The target is a cupin domain from Erysipelotrichales: MEYYYLDDAIYVDKKDGTKVHYFIFDEFEIHYNSIAPHTSQQWHFHSKIEEVIMVTKGSLTCYWVEDDIRKKKVLKEKEIIRVQQSVHTFANQSDQEVEFTVFRFVPNGINKHELIKNDKEVVENIKRGCENLW

The starting design is a 94-residue minibinder: DEAMARVLEEFGIDLEDVREIALVAEQDDEKLFFIAMKDGDRYRVVVFSADDVDEAEVLTIRRSPKARRQLERMARRFPGTPFRVRLSDAFFEQ

Modelled complex:
């Protein structure tokens, strides 16, 4: 069992105004990001990774290109976007800081839902001494 | 050496604050360097390539075994190159 505080992350204050706390594992990463008011990232895309984000505080404006048309979506708290291979950028067009969690991984093209759904083994009769911690 | 001097000047690094300078990776004549500076209970680390000092990055890490694990995983992240992290154990203990 590993546990991490935000302070355990690698912290980077990027030139584009995005502040990133990196939690790096072998097969995936979790980034905790914030973007200051009225600040935009550069336009970019990913060719090999999946990137999924969920807003945790404030509002994040997402722009992407689809069939040569610029699209826009404002994400609020608990809302999720999966960027896929889109050309996209994230911006904070509000007067308050936005915070969001980023999940990044390299997919292998295999549907893993049934494995994920079914990979649970119940353990009964947990040893005495740990019962008061629940 | 010339790339190192440019980085020290560009980031205003006082050599008295420098805790470690390390070659982190080398592939195809590209060399990746760390300059680690003490900042309270943390280190500020400038990561740069000798061939492209203008793309240097600054990161902050806590002096802890967890932060060491994260940094080692970050160093292994570069595709196509088995990076060898050569930071001393003393770097993480101090």
């Amino acid at each position: 069992m590993e546990y991490y505080y935000l302070d355990d992350a690698i912290y980077v204050d990027k030139k584009d105004g995005t502040k990133v706390h990196y939690f790096i594992f072998d097969e995936f990463e979790i980034h905790y990001n914030s973007i200051a008011p009225h600040t935009s990232q550069q336009w970019h895309f990913h060719s090999k990774i999946e990137e999924v984000i969920m807003v945790t505080k404030g509002s994040l404006t997402c722009y992407w290109v689809e069939d040569d048309i610029r699209k826009k979506k404002v994400l609020k708290e608990k809302e999720i976007i999966r960027v896929q291979q889109s050309v996209h950028t994230f911006a904070n067009q509000s007067d308050q800081e936005v915070e969001f969690t980023v999940f990044r991984f390299v997919p292998n093209g295999i549907n893993k839902h049934e494995l994920i759904k079914n990979d649970k083994e119940v353990v009964e009769n947990i040893k005495r001494g740990c019962e008061n911690l629940w | 050496d010339e790339a190192m001097a440019r980085v020290l000047e560009e980031f205003g690094i006082d050599l008295e604050d420098v805790r470690e300078i390390a070659l982190v990776a080398e592939q195809d004549d590209e060399k990746l360097f760390f300059i680690a500076m003490k900042d309270g209970d943390r280190y500020r680390v400038v990561v740069f390539s000798a061939d492209d000092v203008d793309e240097a990055e600054v990161l902050t890490i806590r002096r802890s075994p967890k932060a060491r694990r994260q940094l080692e995983r970050m160093a292994r992240r570069f595709p196509g190159t088995p990076f060898r992290v050569r930071l001393s154990d003393a770097f993480f203990e101090q």

Every structure and binding effect described here is predicted by computation, not measured.

What would you expect from applying R62Q+Q70H to the starting design? The binder's Arg62, on strand 4, forms a salt bridge with target Asp8, while its Gln70, on helix 2, rests against target Tyr4 and Ile10.

Result: Expect weaker binding. The mutant cannot be placed reliably on the target, so the starting design stays. Losing the charge that pairs with Asp8 is a plausible cause, but the two edits are not separated.

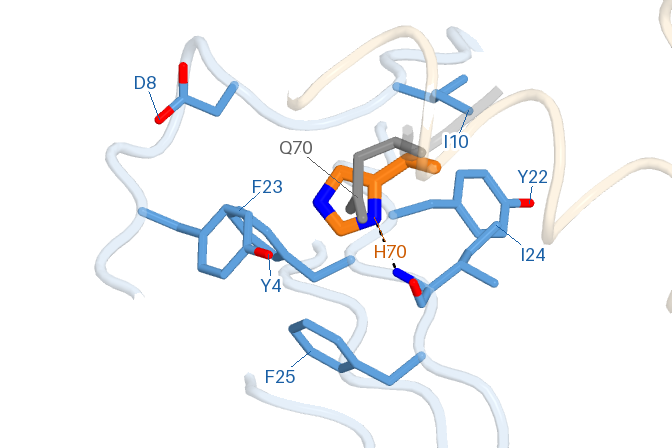
Q70H is shown near target Tyr4, Ile10 and Ile24, with the old side chain gray, the new one orange and target residues blue. Dashes in these pictures mark polar contacts in a single prediction; the text follows the consensus of the predictions, so the two can differ.

Would you label I35N+V53P a gain, a loss or neutral? The binder's Ile35 lies on strand 2 and its Val53 in a loop, neither in lasting contact with the target.

Result: A large predicted gain, and both edits are carried forward. The new residues make no lasting contact either, yet binder Ile61 now meets target Ala9, and binder Arg77 meets target Tyr22 and Ile24. The effect seems indirect. Proline may stiffen the loop, but neither edit can be credited alone.

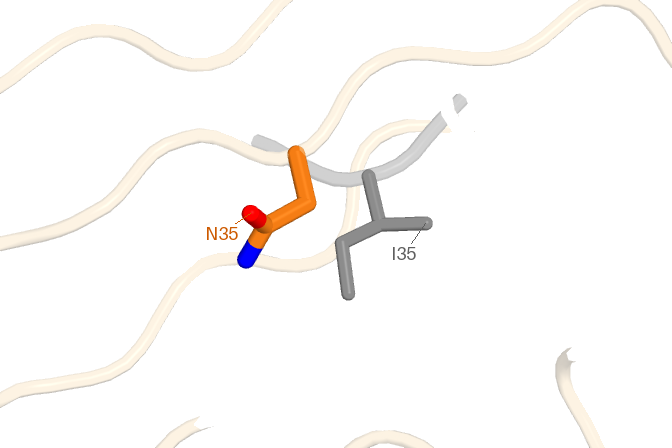
I35N is shown, with no target residue near enough to draw.

Is K66N+R73W a stronger binder than the best design so far? Both positions are on helix 2. Binder Lys66 pairs with target Asp8, hydrogen-bonds to the Tyr3 backbone and lies against Tyr3 and Tyr4. Binder Arg73 pairs with target Glu2, hydrogen-bonds to Tyr4 and leans on Ile24 and Phe25.

Result: No, it is predicted to be far weaker, with no dependable bound arrangement, and is dropped. Removing two positive charges that face acidic residues probably costs too much.

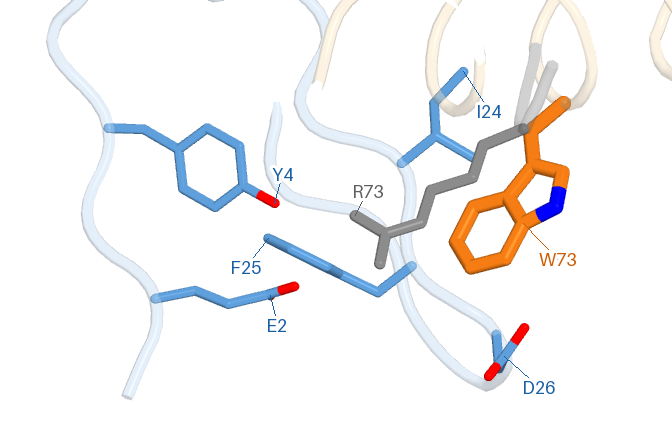
R73W is shown with target Glu2, Tyr4, Ile24, Phe25 and Asp26.

Quick check on R42M+M74F: gain, loss or wash? Binder Arg42, on strand 3, forms a salt bridge with target Asp7. Binder Met74, on helix 2, nestles against target Ile10, Tyr22 and Ile24.

Result: A large predicted loss, so neither edit is kept. The mutant's placement is uncertain. Methionine cannot form the salt bridge, and phenylalanine is less adaptable than the side chain it replaces, so either edit could be responsible.

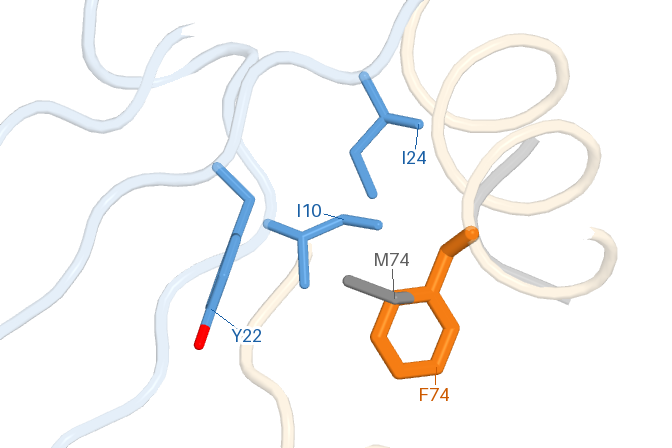
M74F is shown with target Ile10, Tyr22 and Ile24.

True or false: E55F would impair recognition of the target? Glu55, in a binder loop, only grazes target Lys15.

Result: True, predicted recognition is greatly impaired, and the edit is discarded. Phe55 finds no stable partner, binder Arg73 loses its hydrogen bond to target Tyr4, and binder Arg77 leaves target Ile24. A negative charge may be useful near Lys15, though so faint a contact hardly explains the size of the loss.

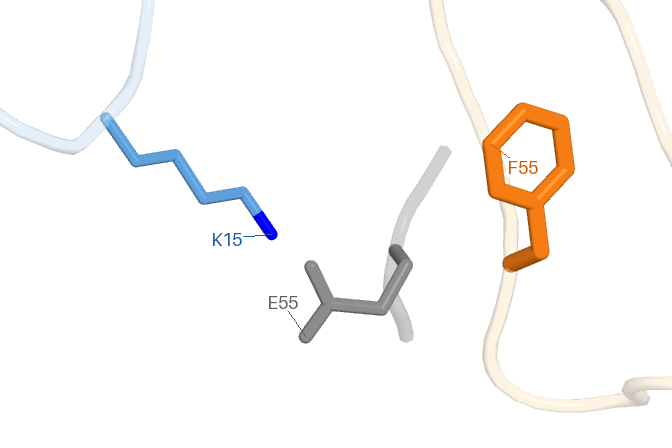
E55F is shown with target Lys15.

Does L71N raise, lower or preserve binding? Leu71, on the binder's helix 2, sits against target Ile10.

Result: It lowers predicted binding sharply, leaving no reliable model of the complex, and Leu71 stays. Asparagine is shorter and polar, so it probably cannot reproduce leucine's fit against the hydrophobic Ile10.

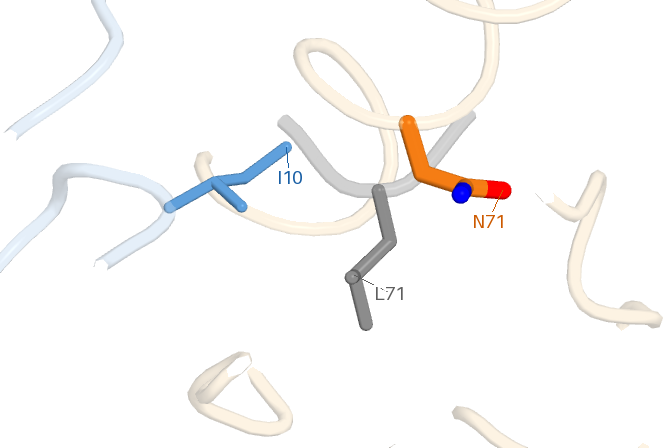
L71N is shown with target Ile10.

What would you expect from R73K? Binder Arg73 has a salt bridge to target Glu2, a hydrogen bond to Tyr4, and contact with Ile24 and Phe25.

Result: Expect roughly unchanged binding, and Arg73 is retained. Lys73 still touches Ile24 and pairs with target Asp26 instead of Glu2. Elsewhere, binder Arg62 and Arg76 lose their salt bridges to target Asp7 and Asp26, respectively, and binder Gln70 stops resting against Tyr4. Another long, positive side chain seems able to do much the same job.

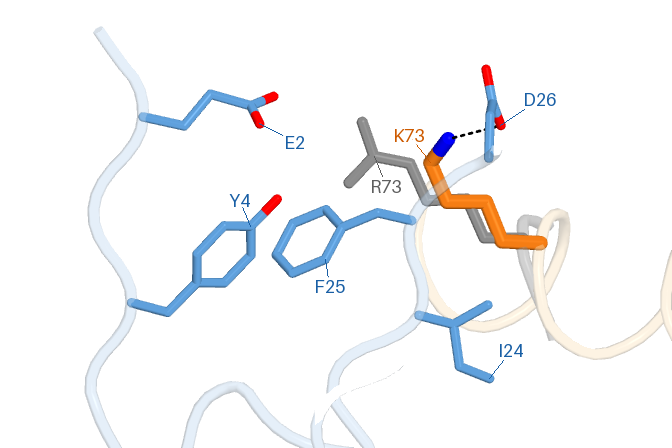
R73K is shown with target Glu2, Tyr4, Ile24, Phe25 and Asp26.

Would you label L71M a gain, a loss or neutral? The edit replaces the binder leucine beside target Ile10 with another nonpolar residue.

Result: A large predicted loss, with no trustworthy placement, so leucine remains. Since both asparagine and the unbranched, flexible methionine fare badly, the position appears to need leucine's shape as well as its hydrophobicity.

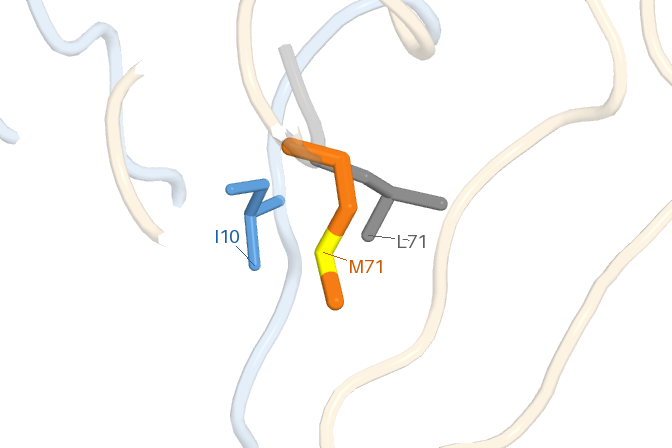
L71M is shown with target Ile10.

Is R73I a stronger binder than the best design so far? Binder Arg73 combines polar bonds to target Glu2 and Tyr4 with packing against Ile24 and Phe25.

Result: No, it is computed to be far weaker and is rejected. Its bound position is unresolved. Given that lysine is tolerated, the likely problem is lost charge and reach, although isoleucine's branching near the backbone may also suit the helix less well.

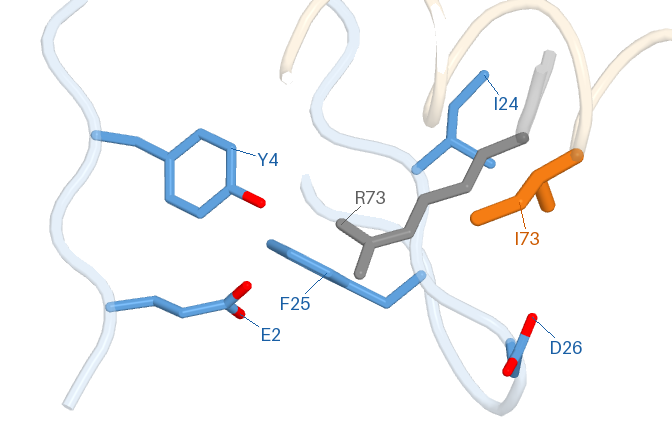
R73I is shown with target Glu2, Tyr4, Ile24, Phe25 and Asp26.

Quick check on R62E+Q70Y+L71I: gain, loss or wash? In the best design so far, Arg62 pairs with target Asp7 and Asp8. Binder Gln70 hydrogen-bonds to target Tyr4 and touches Ile10, which binder Leu71 also contacts.

Result: A large predicted loss, without a credible complex, and all three edits are dropped. Glutamate facing two aspartates should be repelled, and isoleucine changes the shape at a sensitive position, but each edit's share is unknown.

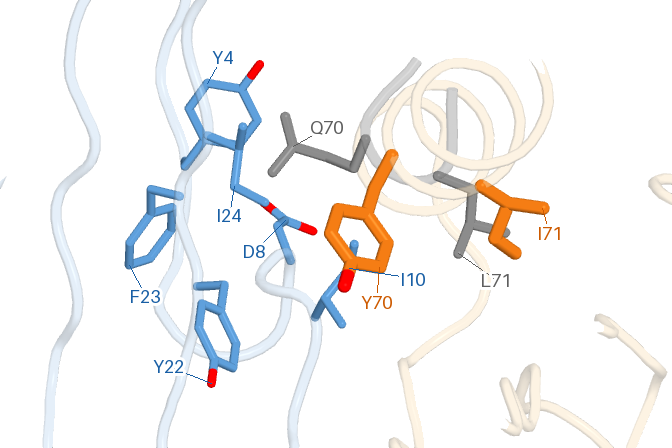
Q70Y+L71I is shown with the mutant laid onto the earlier design's pose, near target Tyr4, Ile10 and Ile24.

True or false: A56Y+L59M+T60Y would impair recognition? Binder Ala56, in a loop, brushes target Lys15. On strand 4, binder Leu59 touches target Ile10, and binder Thr60 lies against target Tyr11, their backbones hydrogen-bonded.

Result: True, predicted recognition is impaired, and the mutant is set aside. Tyr56 and Tyr60 keep the old contacts, while Met59 keeps Ile10 and, along with binder Glu57, reaches target Val12. However, binder Arg42 loses its salt bridge to target Asp7, and binder Leu71 and Met74 part from target Ile10 and Tyr22, respectively. The added bulk may shift the binder away from more valuable contacts.

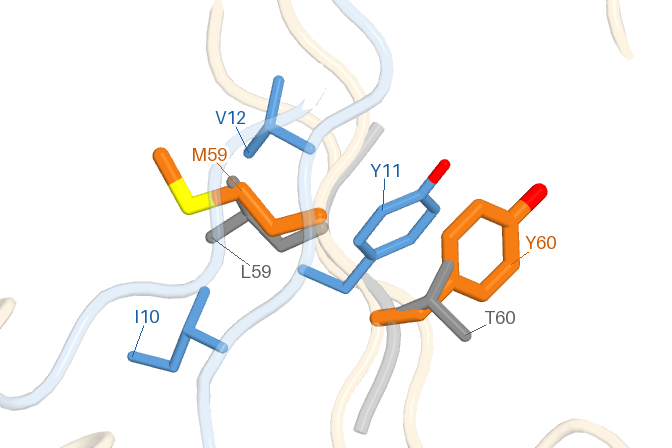
L59M+T60Y is shown with target Ile10, Tyr11 and Val12.

Does K66R+R69E+R73I raise, lower or preserve binding? Among the contacts of helix 2, binder Lys66 pairs with target Asp8, and binder Arg69 and Arg73 both pair with target Glu2.

Result: It lowers predicted binding greatly, gives no reliable placement and is not adopted. R73I alone already causes a large loss, so little can be learned about the other edits, although Glu69 might repel target Glu2.

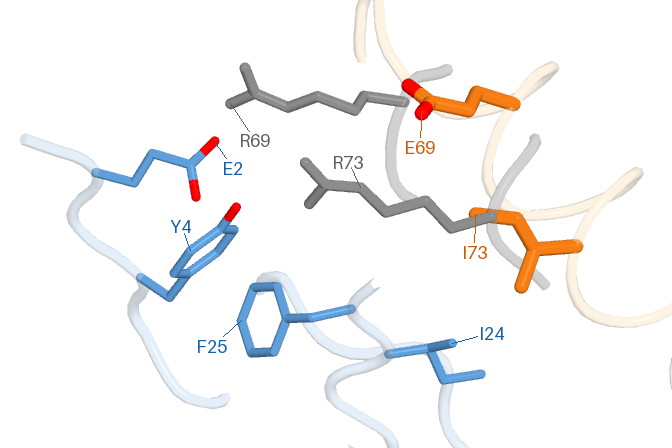
R69E+R73I is shown with target Glu2, Tyr4, Ile24 and Phe25.

What would you expect from D54E+I61A+R86E? Binder Asp54, in a loop, makes a backbone hydrogen bond to target Lys15. Binder Ile61, on strand 4, covers target Ala9 and Ile10. Binder Arg86, in another loop, has no regular target partner.

Result: Expect much weaker binding. The complex is poorly defined, and the mutant is dropped. Shrinking isoleucine to alanine plausibly leaves a gap beside Ile10, though the other edits may contribute.

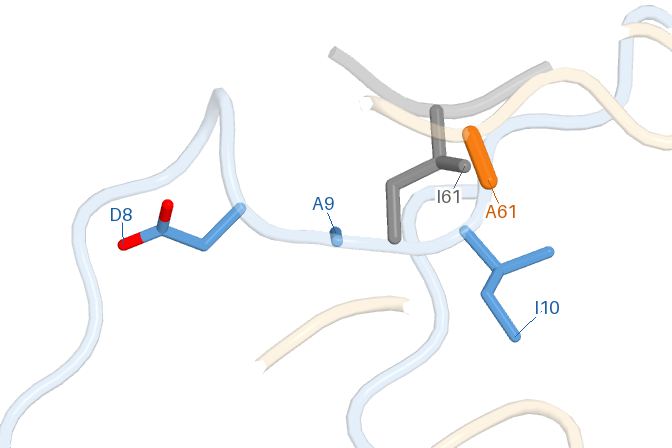
I61A is shown with target Asp8, Ala9 and Ile10.

Would you label L59F+R73H+R76L a gain, a loss or neutral? Binder Leu59 touches target Ile10, while Arg73 and Arg76 on the binder's helix 2 pair with target Glu2 and Asp26, respectively.

Result: A large predicted loss, with no convincing bound arrangement, so nothing is carried forward. Histidine is mostly uncharged and leucine is nonpolar, so the helix probably loses attraction to this acidic patch. Crowding by Phe59 is also possible.

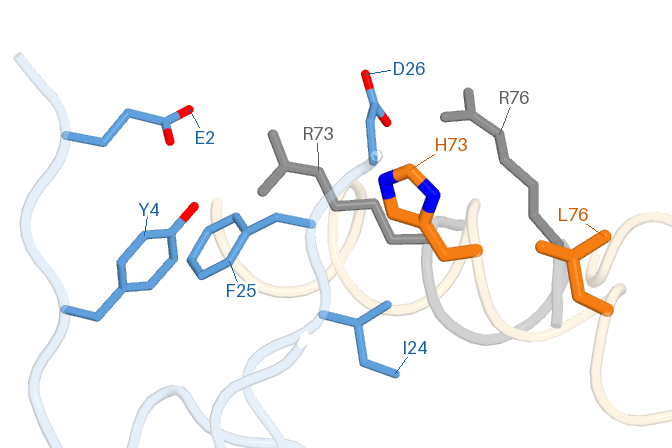
R73H+R76L is shown with target Glu2, Tyr4, Ile24, Phe25 and Asp26.

Is R73S+R76K a stronger binder than the best design so far? These edits replace the same binder arginines that pair with target Glu2 and Asp26.

Result: No, it is predicted to be far weaker, its placement is doubtful, and both arginines stay. Lysine conserves the charge at position 76, so suspicion falls on the short, neutral Ser73, though that edit is not tested alone.

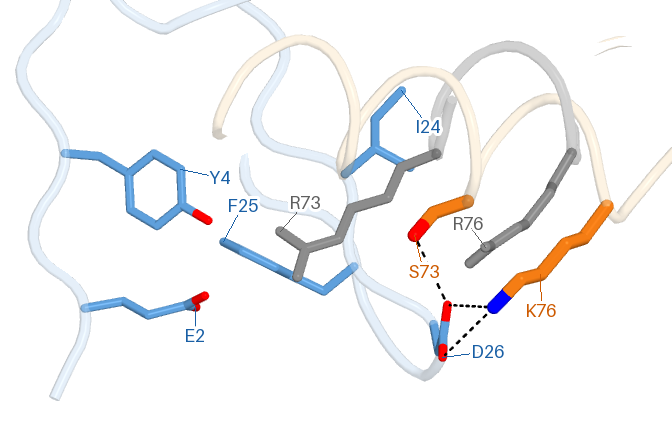
R73S+R76K is shown with target Glu2, Tyr4, Ile24, Phe25 and Asp26.

Quick check on V58L: gain, loss or wash? Val58, on the binder's strand 4, makes only glancing contact with target Tyr11 and Val12.

Result: A predicted gain, and V58L joins the best design so far. Leu58 touches the same residues just as lightly, while binder Arg62 and Arg73 lose their salt bridges to target Asp7 and Glu2, respectively. The contacts do not explain the improvement.

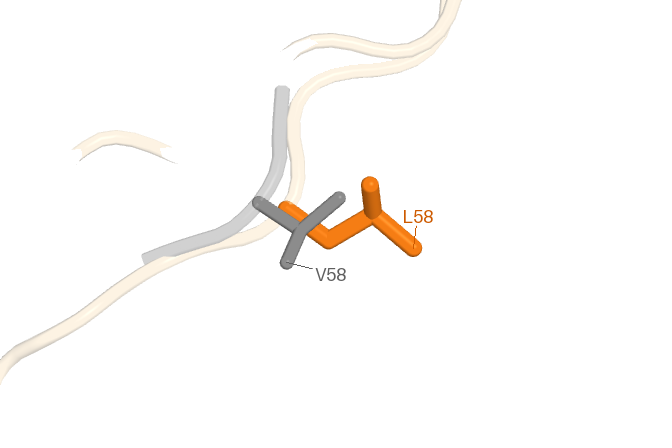
V58L is shown, with no target residue near enough to draw.

True or false: D54E+M74Y+A90R would impair recognition? Binder Asp54 has its backbone hydrogen bond to target Lys15, and binder Met74 touches target Ile10, Tyr22 and Ile24. Ala90, on the binder's helix 3, has no consistent target contact.

Result: False, predicted recognition improves, and all three edits are kept. Glu54 and Tyr74 retain the old contacts, and Arg90 adds none. Binder Arg42 now also presses against target Asp7, binder Arg62 regains its salt bridge there, and binder Gln70 hydrogen-bonds to the backbone of target Ile24. Binder Arg76 loses its pairing with target Asp26. Tyrosine may suit the hydrophobic patch, but no edit is isolated. Since a ring fits here, R42M becomes the likelier cause of the loss with R42M+M74F.

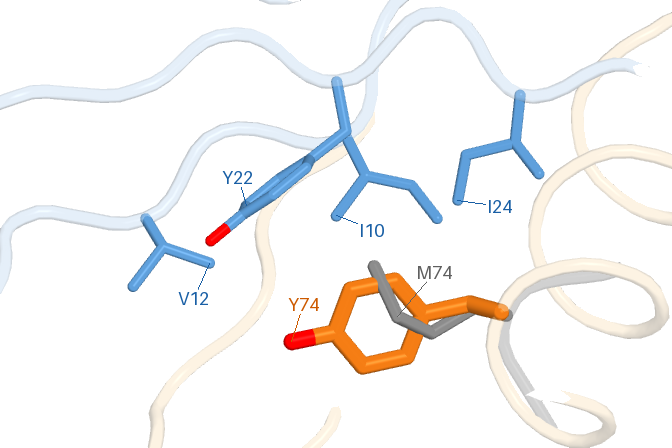
M74Y is shown with target Ile10, Val12, Tyr22 and Ile24.

The best design overall carries I35N+V53P+D54E+V58L+M74Y+A90R. Its interface is modelled with confidence, and it is predicted to bind far better than the starting design.

Its sequence is: DEAMARVLEEFGIDLEDVREIALVAEQDDEKLFFNAMKDGDRYRVVVFSADDPEEAELLTIRRSPKARRQLERYARRFPGTPFRVRLSDRFFEQ

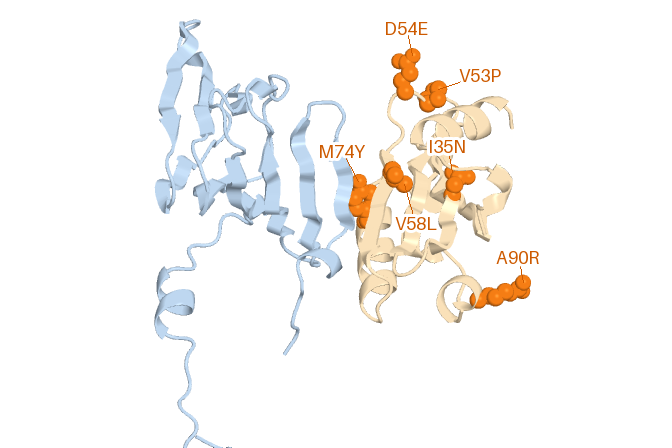
The whole final complex is shown with the target pale blue, the binder pale orange and the side chains that differ from the start as orange spheres.

The predictions favor a binder that surrounds target Ile10 with well-fitted hydrophobic side chains: Leu59, Ile61, Leu71 and Tyr74, the last also reaching target Tyr22 and Ile24. Leucine is strongly preferred at position 71, even over methionine. Beside this patch, binder Thr60 and Arg62 hydrogen-bond backbone to backbone with target Tyr11 and Asp7.

Around that core, the predictions favor long, positive side chains. Binder Arg42, Arg62 and Lys66 serve target Asp7 and Asp8, and binder Arg77 pairs with target Glu29, despite lying near the like charge of target Arg104. Position 73 wants arginine or lysine, which can lie against target Ile24 while reaching an acidic residue. The salt bridge from binder Arg76 appears dispensable.

The predictions argue against a neutral residue at position 73 and against replacing binder Glu55 with phenylalanine. Less certainly, because those edits come in groups, they discourage removing the charges that face target Asp7 and Asp8, shrinking binder Ile61, or adding bulk at positions 56, 59 and 60. They also favor exploring positions with little or no target contact, where the largest predicted gain arises.